A serine at the start of a helix, in the Asp-Ser motif typical of carrier domains, marks the site considered here. The target is a carrier domain-containing protein, possibly just one domain of it, and the binder is an antibody Fv with a heavy and a light chain.

Target sequence: MSTQTVTDTEAEVIAWLKENRDAQVEGIKEKNLIEERILDSMQFLDFIMFLGELVGRDVSTAITVDDLRTVDAIVNFVQVQR

Starting Fv: VH: QVQLQESGPGLVKPSETLSLTCTVSGFKIFFNFWHWVRQAPGKGLEWLGVIDFFEDTYYNTPFTSRLTISVDTSKNQFSLKLSSVTAADTAVYYCARRIPLGLLHWGQGTLVTVSS VL: EIVLTQSPDFQSVTPKEKVTITCRASQSVSSYLHWYQQKPDQSPKLLIKHASTLESGIPSRFSGSGSGTDFTLTINSLEAEDAATYYCQQSTSFPFTFGQGTKLEIK

Folding the sequences together gives this model.
Amino acid sequence: MSTQTVTDTEAEVIAWLKENRDAQVEGIKEKNLIEERILDSMQFLDFIMFLGELVGRDVSTAITVDDLRTVDAIVNFVQVQR
Amino acid sequence: QVQLQESGPGLVKPSETLSLTCTVSGFKIFFNFWHWVRQAPGKGLEWLGVIDFFEDTYYNTPFTSRLTISVDTSKNQFSLKLSSVTAADTAVYYCARRIPLGLLHWGQGTLVTVSS
Amino acid sequence: EIVLTQSPDFQSVTPKEKVTITCRASQSVSSYLHWYQQKPDQSPKLLIKHASTLESGIPSRFSGSGSGTDFTLTINSLEAEDAATYYCQQSTSFPFTFGQGTKLEIK
């Protein structure tokens, strides 16, 4: 997996989080999205749909809670699923 | 293909607890909103409640004291318990999965009759 | 609680005619209003989401319009299989609520 592709995916994930979640995104790469409840349950549903768009297919049957804990885990999930 | 299927007793005695399970296949249960809706014979749809990703629950006002919705992630199931039932609780009970814009996946429904 | 009131409660309709069903919300639901079709002894089926977006696989004779408090479901050329009960439902806040339903029968 190229460094360019990982960086592009990370930027898209962070951009989605910023656009959909007010000022709580400062230091987002260091946060646990689940434990800190950065997203509520409705927002997580929308986020999983967004990740499916990045992957190019519905990922809701493959994704786990551990995949959603951090930005780095999310990026890894997207890259592995592509 | 996402599929939902209700199961449980079709007959429940008054004052007892109605207990139903929804089995989900083709989708992992803990990443969505899982709803219960019922329909009394010849009547309209009545939303009962929902359990979300964090297992937080939201119940329709008349049911807040009697309704419990829970999830069993190991079995990919979610459940409904409705206590102290009366004949007014006789209905077809549906489980449903929410997408961002509506309730897309529905079970086939199961009739529960409350009768002595 | 947001009350949804549909009109009419019942309508007998000739095939090929245009049918209009309305849903009025007691307070604004923005565009978070959805339409379901339910045939006898079947589960509800999502027809239209977000006021006007047709769900995949739904025939184009169905359309939806409106925002805020006033919404309309239209069937442009009724077919026999469209005999069913139609419900609107809002998803702006819990508790979710449904309209009382509109039953369409074929003459």

All structures and effects below are computed, and none has been confirmed by experiment. Residues are numbered sequentially along each chain, not by an antibody scheme. Each mutant is compared with the baseline, the best design so far, which at first is the starting Fv.

What does heavy Phe31Tyr + Asp56Ala do? It adds a hydroxyl in CDR-H1 and removes a negative charge from CDR-H2. The starting Fv has no reliable placement on the target, so the old residues' partners are unknown.

Result: The pair is predicted to be harmful and is dropped. The mutant cannot be placed reliably either, so no contacts explain the decline.

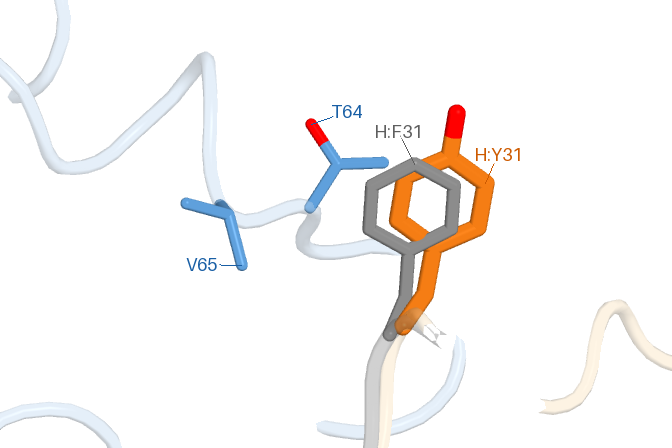
Heavy Phe31Tyr near target Thr64 and Val65, with the old binder laid onto the new pose, the old side chain in gray, the new one in orange and target residues in blue. Dashes in these pictures mark polar contacts in a single prediction; the description keeps to bonds found in a majority of the models.

How does heavy Phe53Gln + Phe54Glu fare? Two adjacent CDR-H2 rings, with no known contacts, become an amide and an acid.

Result: These swaps are predicted to be harmful, and the baseline stays. The pose remains uncertain, so the loss of hydrophobic surface is only a possible cause.

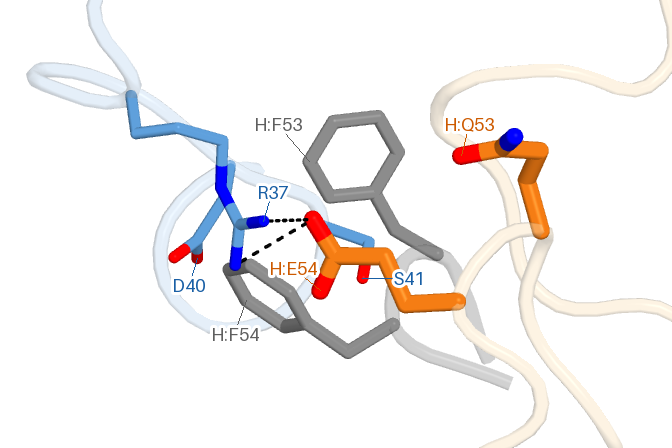
Heavy Phe53Gln + Phe54Glu near target Arg37, Asp40 and Ser41, with the old binder overlaid on the new pose.

What follows from heavy Phe31Tyr + Phe53Arg? Neither old ring has an assignable partner, and the swaps bring a hydroxyl to CDR-H1 and a positive charge to CDR-H2.

Result: Predicted to be harmful, this mutant is set aside, again without a trustworthy pose. Heavy Tyr31 also appears in the first mutant, but neither pair isolates its effect.

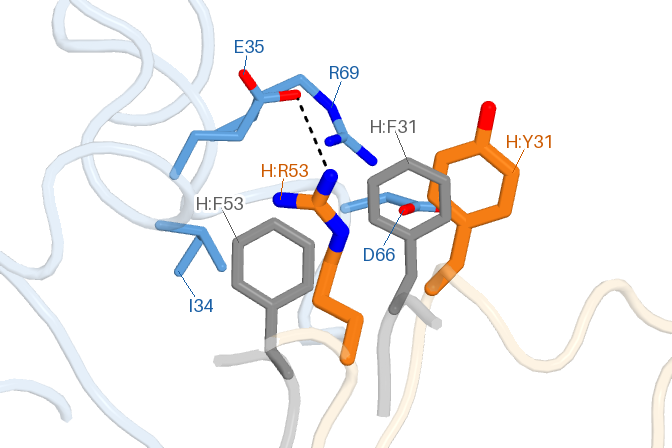
Heavy Phe31Tyr + Phe53Arg with target Ile34, Glu35, Asp66 and Arg69, the old binder superposed on the new pose.

What about heavy Ile29Ser + Leu101Tyr? One swap makes a CDR-H1 side chain small and polar, and the other puts a ring in CDR-H3. What the old residues touch is unknown.

Result: The combination is predicted to be helpful and becomes the baseline. The Fv now takes a defined position, with heavy Ser29 grazing target Thr64 and Val65 and heavy Tyr101 lying against target Met49. Aromatic rings pair well with methionine, which may contribute, though neither swap can be credited alone.

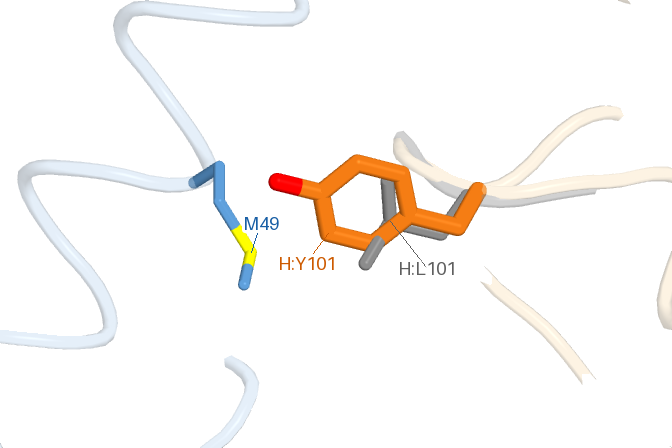
Heavy Leu101Tyr beside target Met49, with the old binder laid onto the new pose.

What is the effect of light Ser91Pro + Phe96Tyr? Both old residues lie in CDR-L3 and only brush target Met42.

Result: The swaps are predicted to be harmless, but they bring no gain and are not kept. Both new residues still just brush target Met42. Elsewhere, heavy Tyr101 gains contact with target Asp58, while heavy Arg97 loses a hydrogen bond to the backbone of target Ser60. These shifts may offset each other.

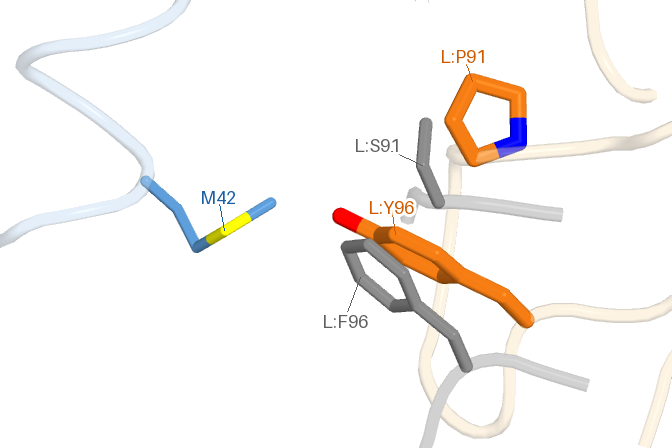
Light Ser91Pro + Phe96Tyr beside target Met42.

How does the design respond to heavy Phe54Asp? In the baseline, this CDR-H2 ring rests against target Ile34, Arg37 and Phe44.

Result: The swap is predicted to be very harmful and is rejected. The Fv no longer has a dependable pose. An acid might seem a good partner for target Arg37, but aspartate probably cannot replace a ring that also covers the nonpolar isoleucine and phenylalanine beside it.

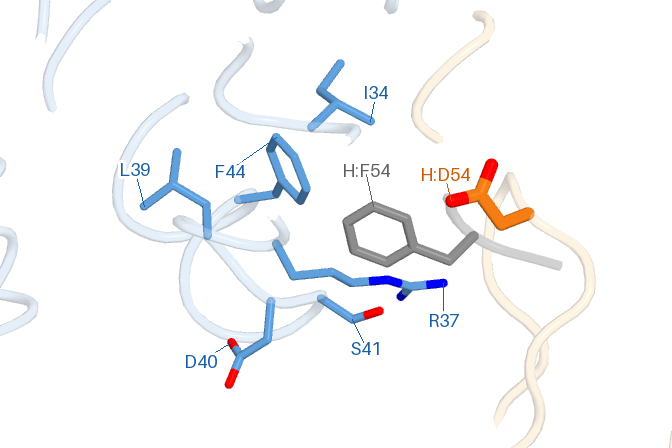
Heavy Phe54Asp among target Ile34, Arg37, Leu39, Asp40, Ser41 and Phe44.

What happens with light Thr92Ile + Ser93Thr? Both CDR-L3 positions make glancing contact with target Met42, and both side chains grow.

Result: This mutant is predicted to be harmless, about level with the baseline, which stands. Light Ile92 still skims target Met42, and light Thr93 has no consistent partner. These positions seem too peripheral for modest changes to count.

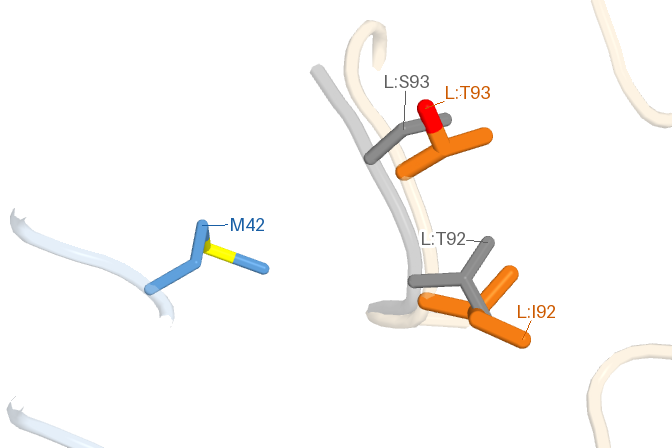
Light Thr92Ile + Ser93Thr near target Met42.

Where does heavy Asn32Phe + Phe54Asp lead? It adds a ring in CDR-H1, where heavy Asn32 has no lasting target contact, and removes the ring lying on target Ile34, Arg37 and Phe44.

Result: Together the swaps are predicted to be harmful, and neither is kept. The pose becomes uncertain, as it does with heavy Phe54Asp alone. The added ring apparently cannot make up for the missing one.

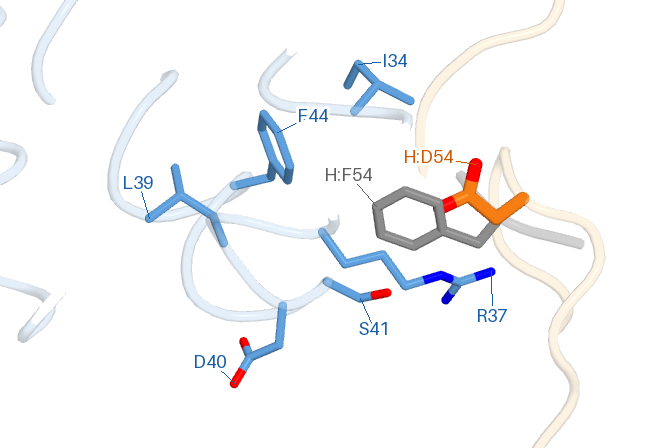
The heavy Phe54Asp swap of this pair, with target residues including Ile34, Arg37 and Phe44.

What does heavy Arg98Gln change? This CDR-H3 arginine presses against target Met42 and Leu45, and glutamine is shorter and uncharged.

Result: The swap is predicted to be very helpful and joins the baseline. Heavy Gln98 scarcely reaches target Leu45, but heavy Pro100 now settles onto that leucine. Heavy Arg97 loses its hydrogen bond to the backbone of target Ser60. A likely explanation is that a bulky, charged group is costly to bury against hydrophobic side chains, and removing it lets the loop fit better.

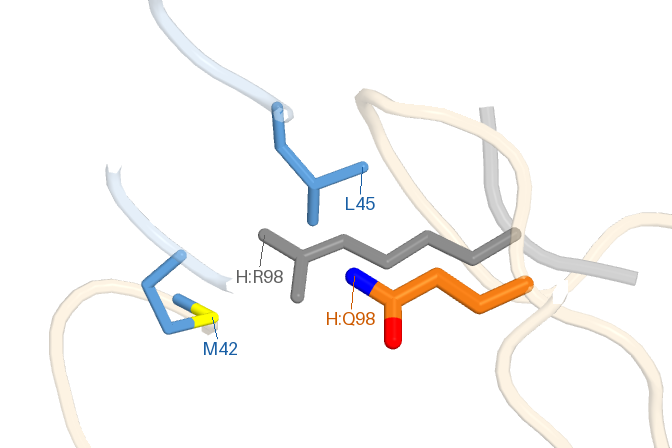
Heavy Arg98Gln beside target Met42 and Leu45.

How does heavy Phe54Asp behave on this new baseline? The ring now contacts target Ile34, Arg37, Asp40, Ser41 and Phe44.

Result: Here too it is predicted to be very harmful, so the phenylalanine stays. This time a pose survives, in which heavy Asp54 makes only faint contact with target Ile34 and Arg37. Lost packing is the probable cause, perhaps compounded by a negative charge near target Asp40.

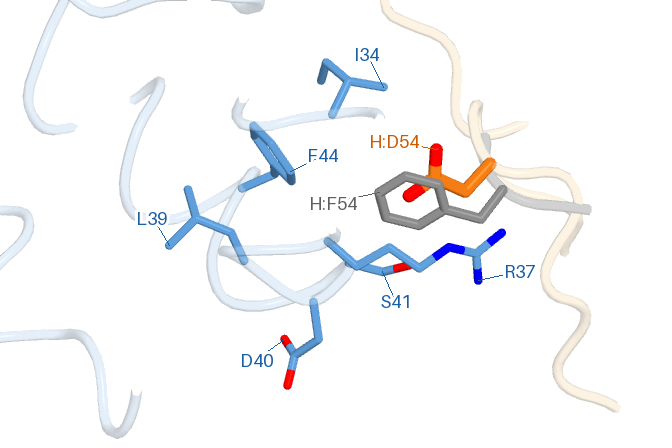
Heavy Phe54Asp with target Ile34, Arg37, Leu39, Asp40, Ser41 and Phe44.

What comes of heavy Phe31Val? The CDR-H1 ring lies on target Phe44, Leu45, Ile48 and Leu68, all hydrophobic helix residues. Valine is also nonpolar but much smaller.

Result: Valine is predicted to be helpful and is carried forward. It sits against target Ile48, Thr64 and Val65, while heavy Phe53 loses contact with target Ile34. A compact side chain may fit this surface with less crowding than a ring does.

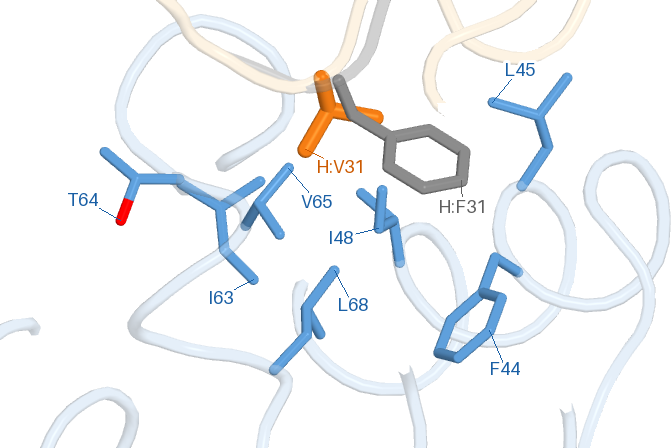
Heavy Phe31Val among target Phe44, Leu45, Ile48, Thr64, Val65 and Leu68.

How does light Tyr32Lys compare? The CDR-L1 tyrosine forms a hydrogen bond with target Asp46, and lysine brings a positive charge.

Result: The swap is predicted to be harmless but no improvement, and tyrosine is retained. Light Lys32 makes a salt bridge with target Asp46, heavy Ile99 gains contact with target Ser60, and light His50 meets target Met49. However, heavy Tyr101 loses its own hydrogen bond to target Asp46, so the mutant seems to trade interactions of similar worth.

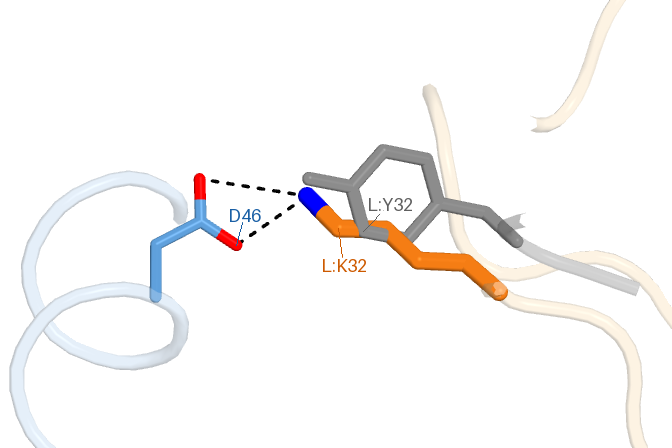
Light Tyr32Lys beside target Asp46.

What does heavy Phe30Tyr + Pro100Ala do? Heavy Phe30 in CDR-H1 leans on target Thr64, and heavy Pro100 in CDR-H3 contacts target Leu45, Ile48, Met49 and Ser60.

Result: Predicted to be helpful, the pair enters the baseline. Heavy Tyr30 spreads along the target loop over Thr61, Ala62 and Thr64, and heavy Ile99 reaches target Thr61. Heavy Ala100 only grazes target Leu45 and Ser60, so the proline's packing appears dispensable here. Better coverage of the target loop or a freer CDR-H3 could explain the gain, but the swaps are not tested separately.

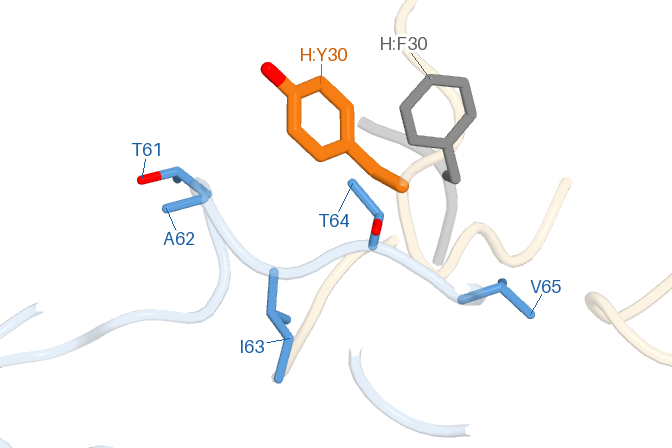
Heavy Phe30Tyr along target Thr61, Ala62, Ile63, Thr64 and Val65.

What is the outcome of heavy Val31Gln + Phe33Tyr? Both add polarity to CDR-H1, where the valine touches target Ile48 and Val65 and the phenylalanine touches target Ser41 and Leu45.

Result: This mutant is predicted to be very harmful and is discarded. Heavy Gln31 keeps only a slight touch on target Val65. Heavy Tyr33 preserves the ring's contacts and adds a hydrogen bond to the backbone of target Ser41, but heavy Phe53 and Phe54 both lose their packing on that serine. The amide may suit the hydrophobic patch poorly, the hydroxyl may displace CDR-H2, or both.

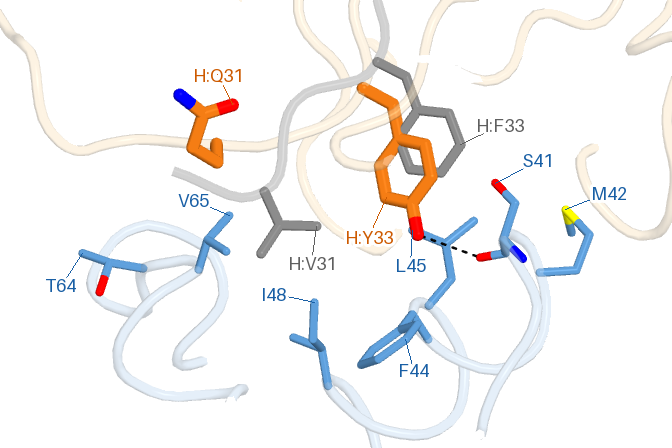
Heavy Val31Gln + Phe33Tyr with target residues including Ser41, Leu45, Ile48 and Val65.

How does heavy Val31Tyr fare alone? It replaces the valine on target Ile48 and Val65 with a hydroxyl-bearing ring.

Result: Tyrosine is predicted to be harmful, so valine remains. Heavy Tyr31 lies on target Phe44, Leu45 and Ile48 and hydrogen-bonds to the backbone of target Ser41. Heavy Phe53 exchanges contact with target Ser41 for target Ile34, and heavy Ile99 gains target Ser60. As with phenylalanine here, the ring's bulk may shift its neighbours at a cost that its contacts do not repay.

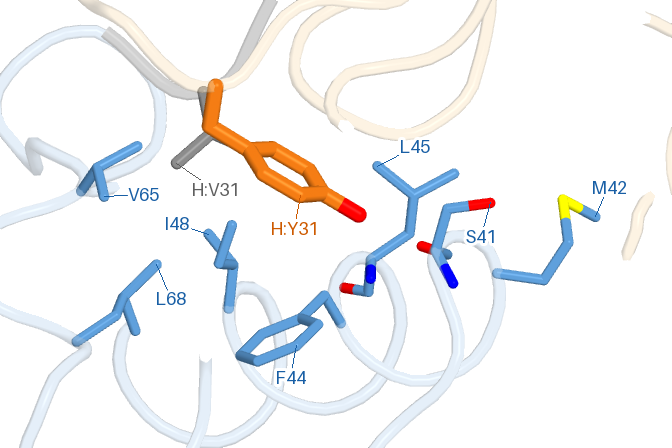
Heavy Val31Tyr with target residues including Ser41, Phe44, Leu45, Ile48 and Val65.

The best design overall carries heavy Ile29Ser + Phe30Tyr + Phe31Val + Arg98Gln + Pro100Ala + Leu101Tyr, with the light chain unchanged. It is predicted to be far better than the start, and its interface is modelled with confidence.

Final Fv: VH: QVQLQESGPGLVKPSETLSLTCTVSGFKSYVNFWHWVRQAPGKGLEWLGVIDFFEDTYYNTPFTSRLTISVDTSKNQFSLKLSSVTAADTAVYYCARQIAYGLLHWGQGTLVTVSS VL: EIVLTQSPDFQSVTPKEKVTITCRASQSVSSYLHWYQQKPDQSPKLLIKHASTLESGIPSRFSGSGSGTDFTLTINSLEAEDAATYYCQQSTSFPFTFGQGTKLEIK

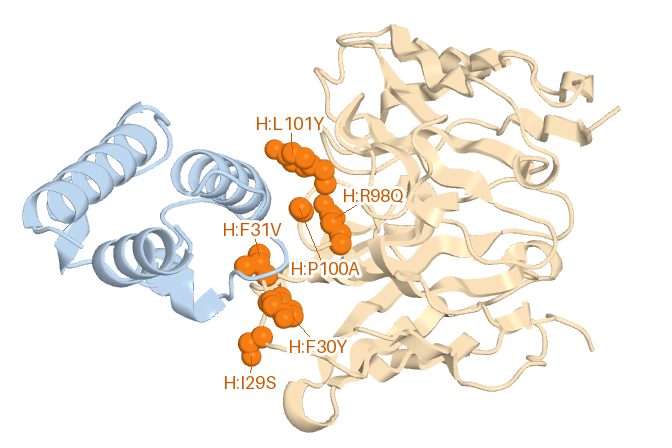
The whole final complex, with the target in pale blue, the binder in pale orange and side chains that differ from the start as orange spheres.

For this target, the predictions favor aromatic rings around target Ser41 and Phe44. Heavy Phe54 has the clearest support and also covers target Ile34 and Arg37, with heavy Phe53 and Phe33 alongside. They favor a small nonpolar residue at heavy 31, facing target Ile48 and Val65, and neutral glutamine over arginine at heavy 98. Heavy Ser29 bonds backbone to backbone with target Val65, heavy Tyr30 covers the adjoining target loop, and heavy Tyr101 engages target Asp46 and Met49, though each is supported only as part of a pair.

Polar contacts complete the modelled interface. Heavy Asp52 and light Tyr32 hydrogen-bond to target Ser41 and Asp46, respectively, while heavy Asp56 and light framework Lys49 form salt bridges with target Arg37 and Asp58. Light Phe94 and Phe96 cover target Met42, where the CDR-L3 swaps tried make little difference. The predictions advise against an acid at heavy 54, a ring at heavy 31, the polar combination of heavy Gln31 and Tyr33, and new hydrogen bonds that come at the expense of packing around target Ser41.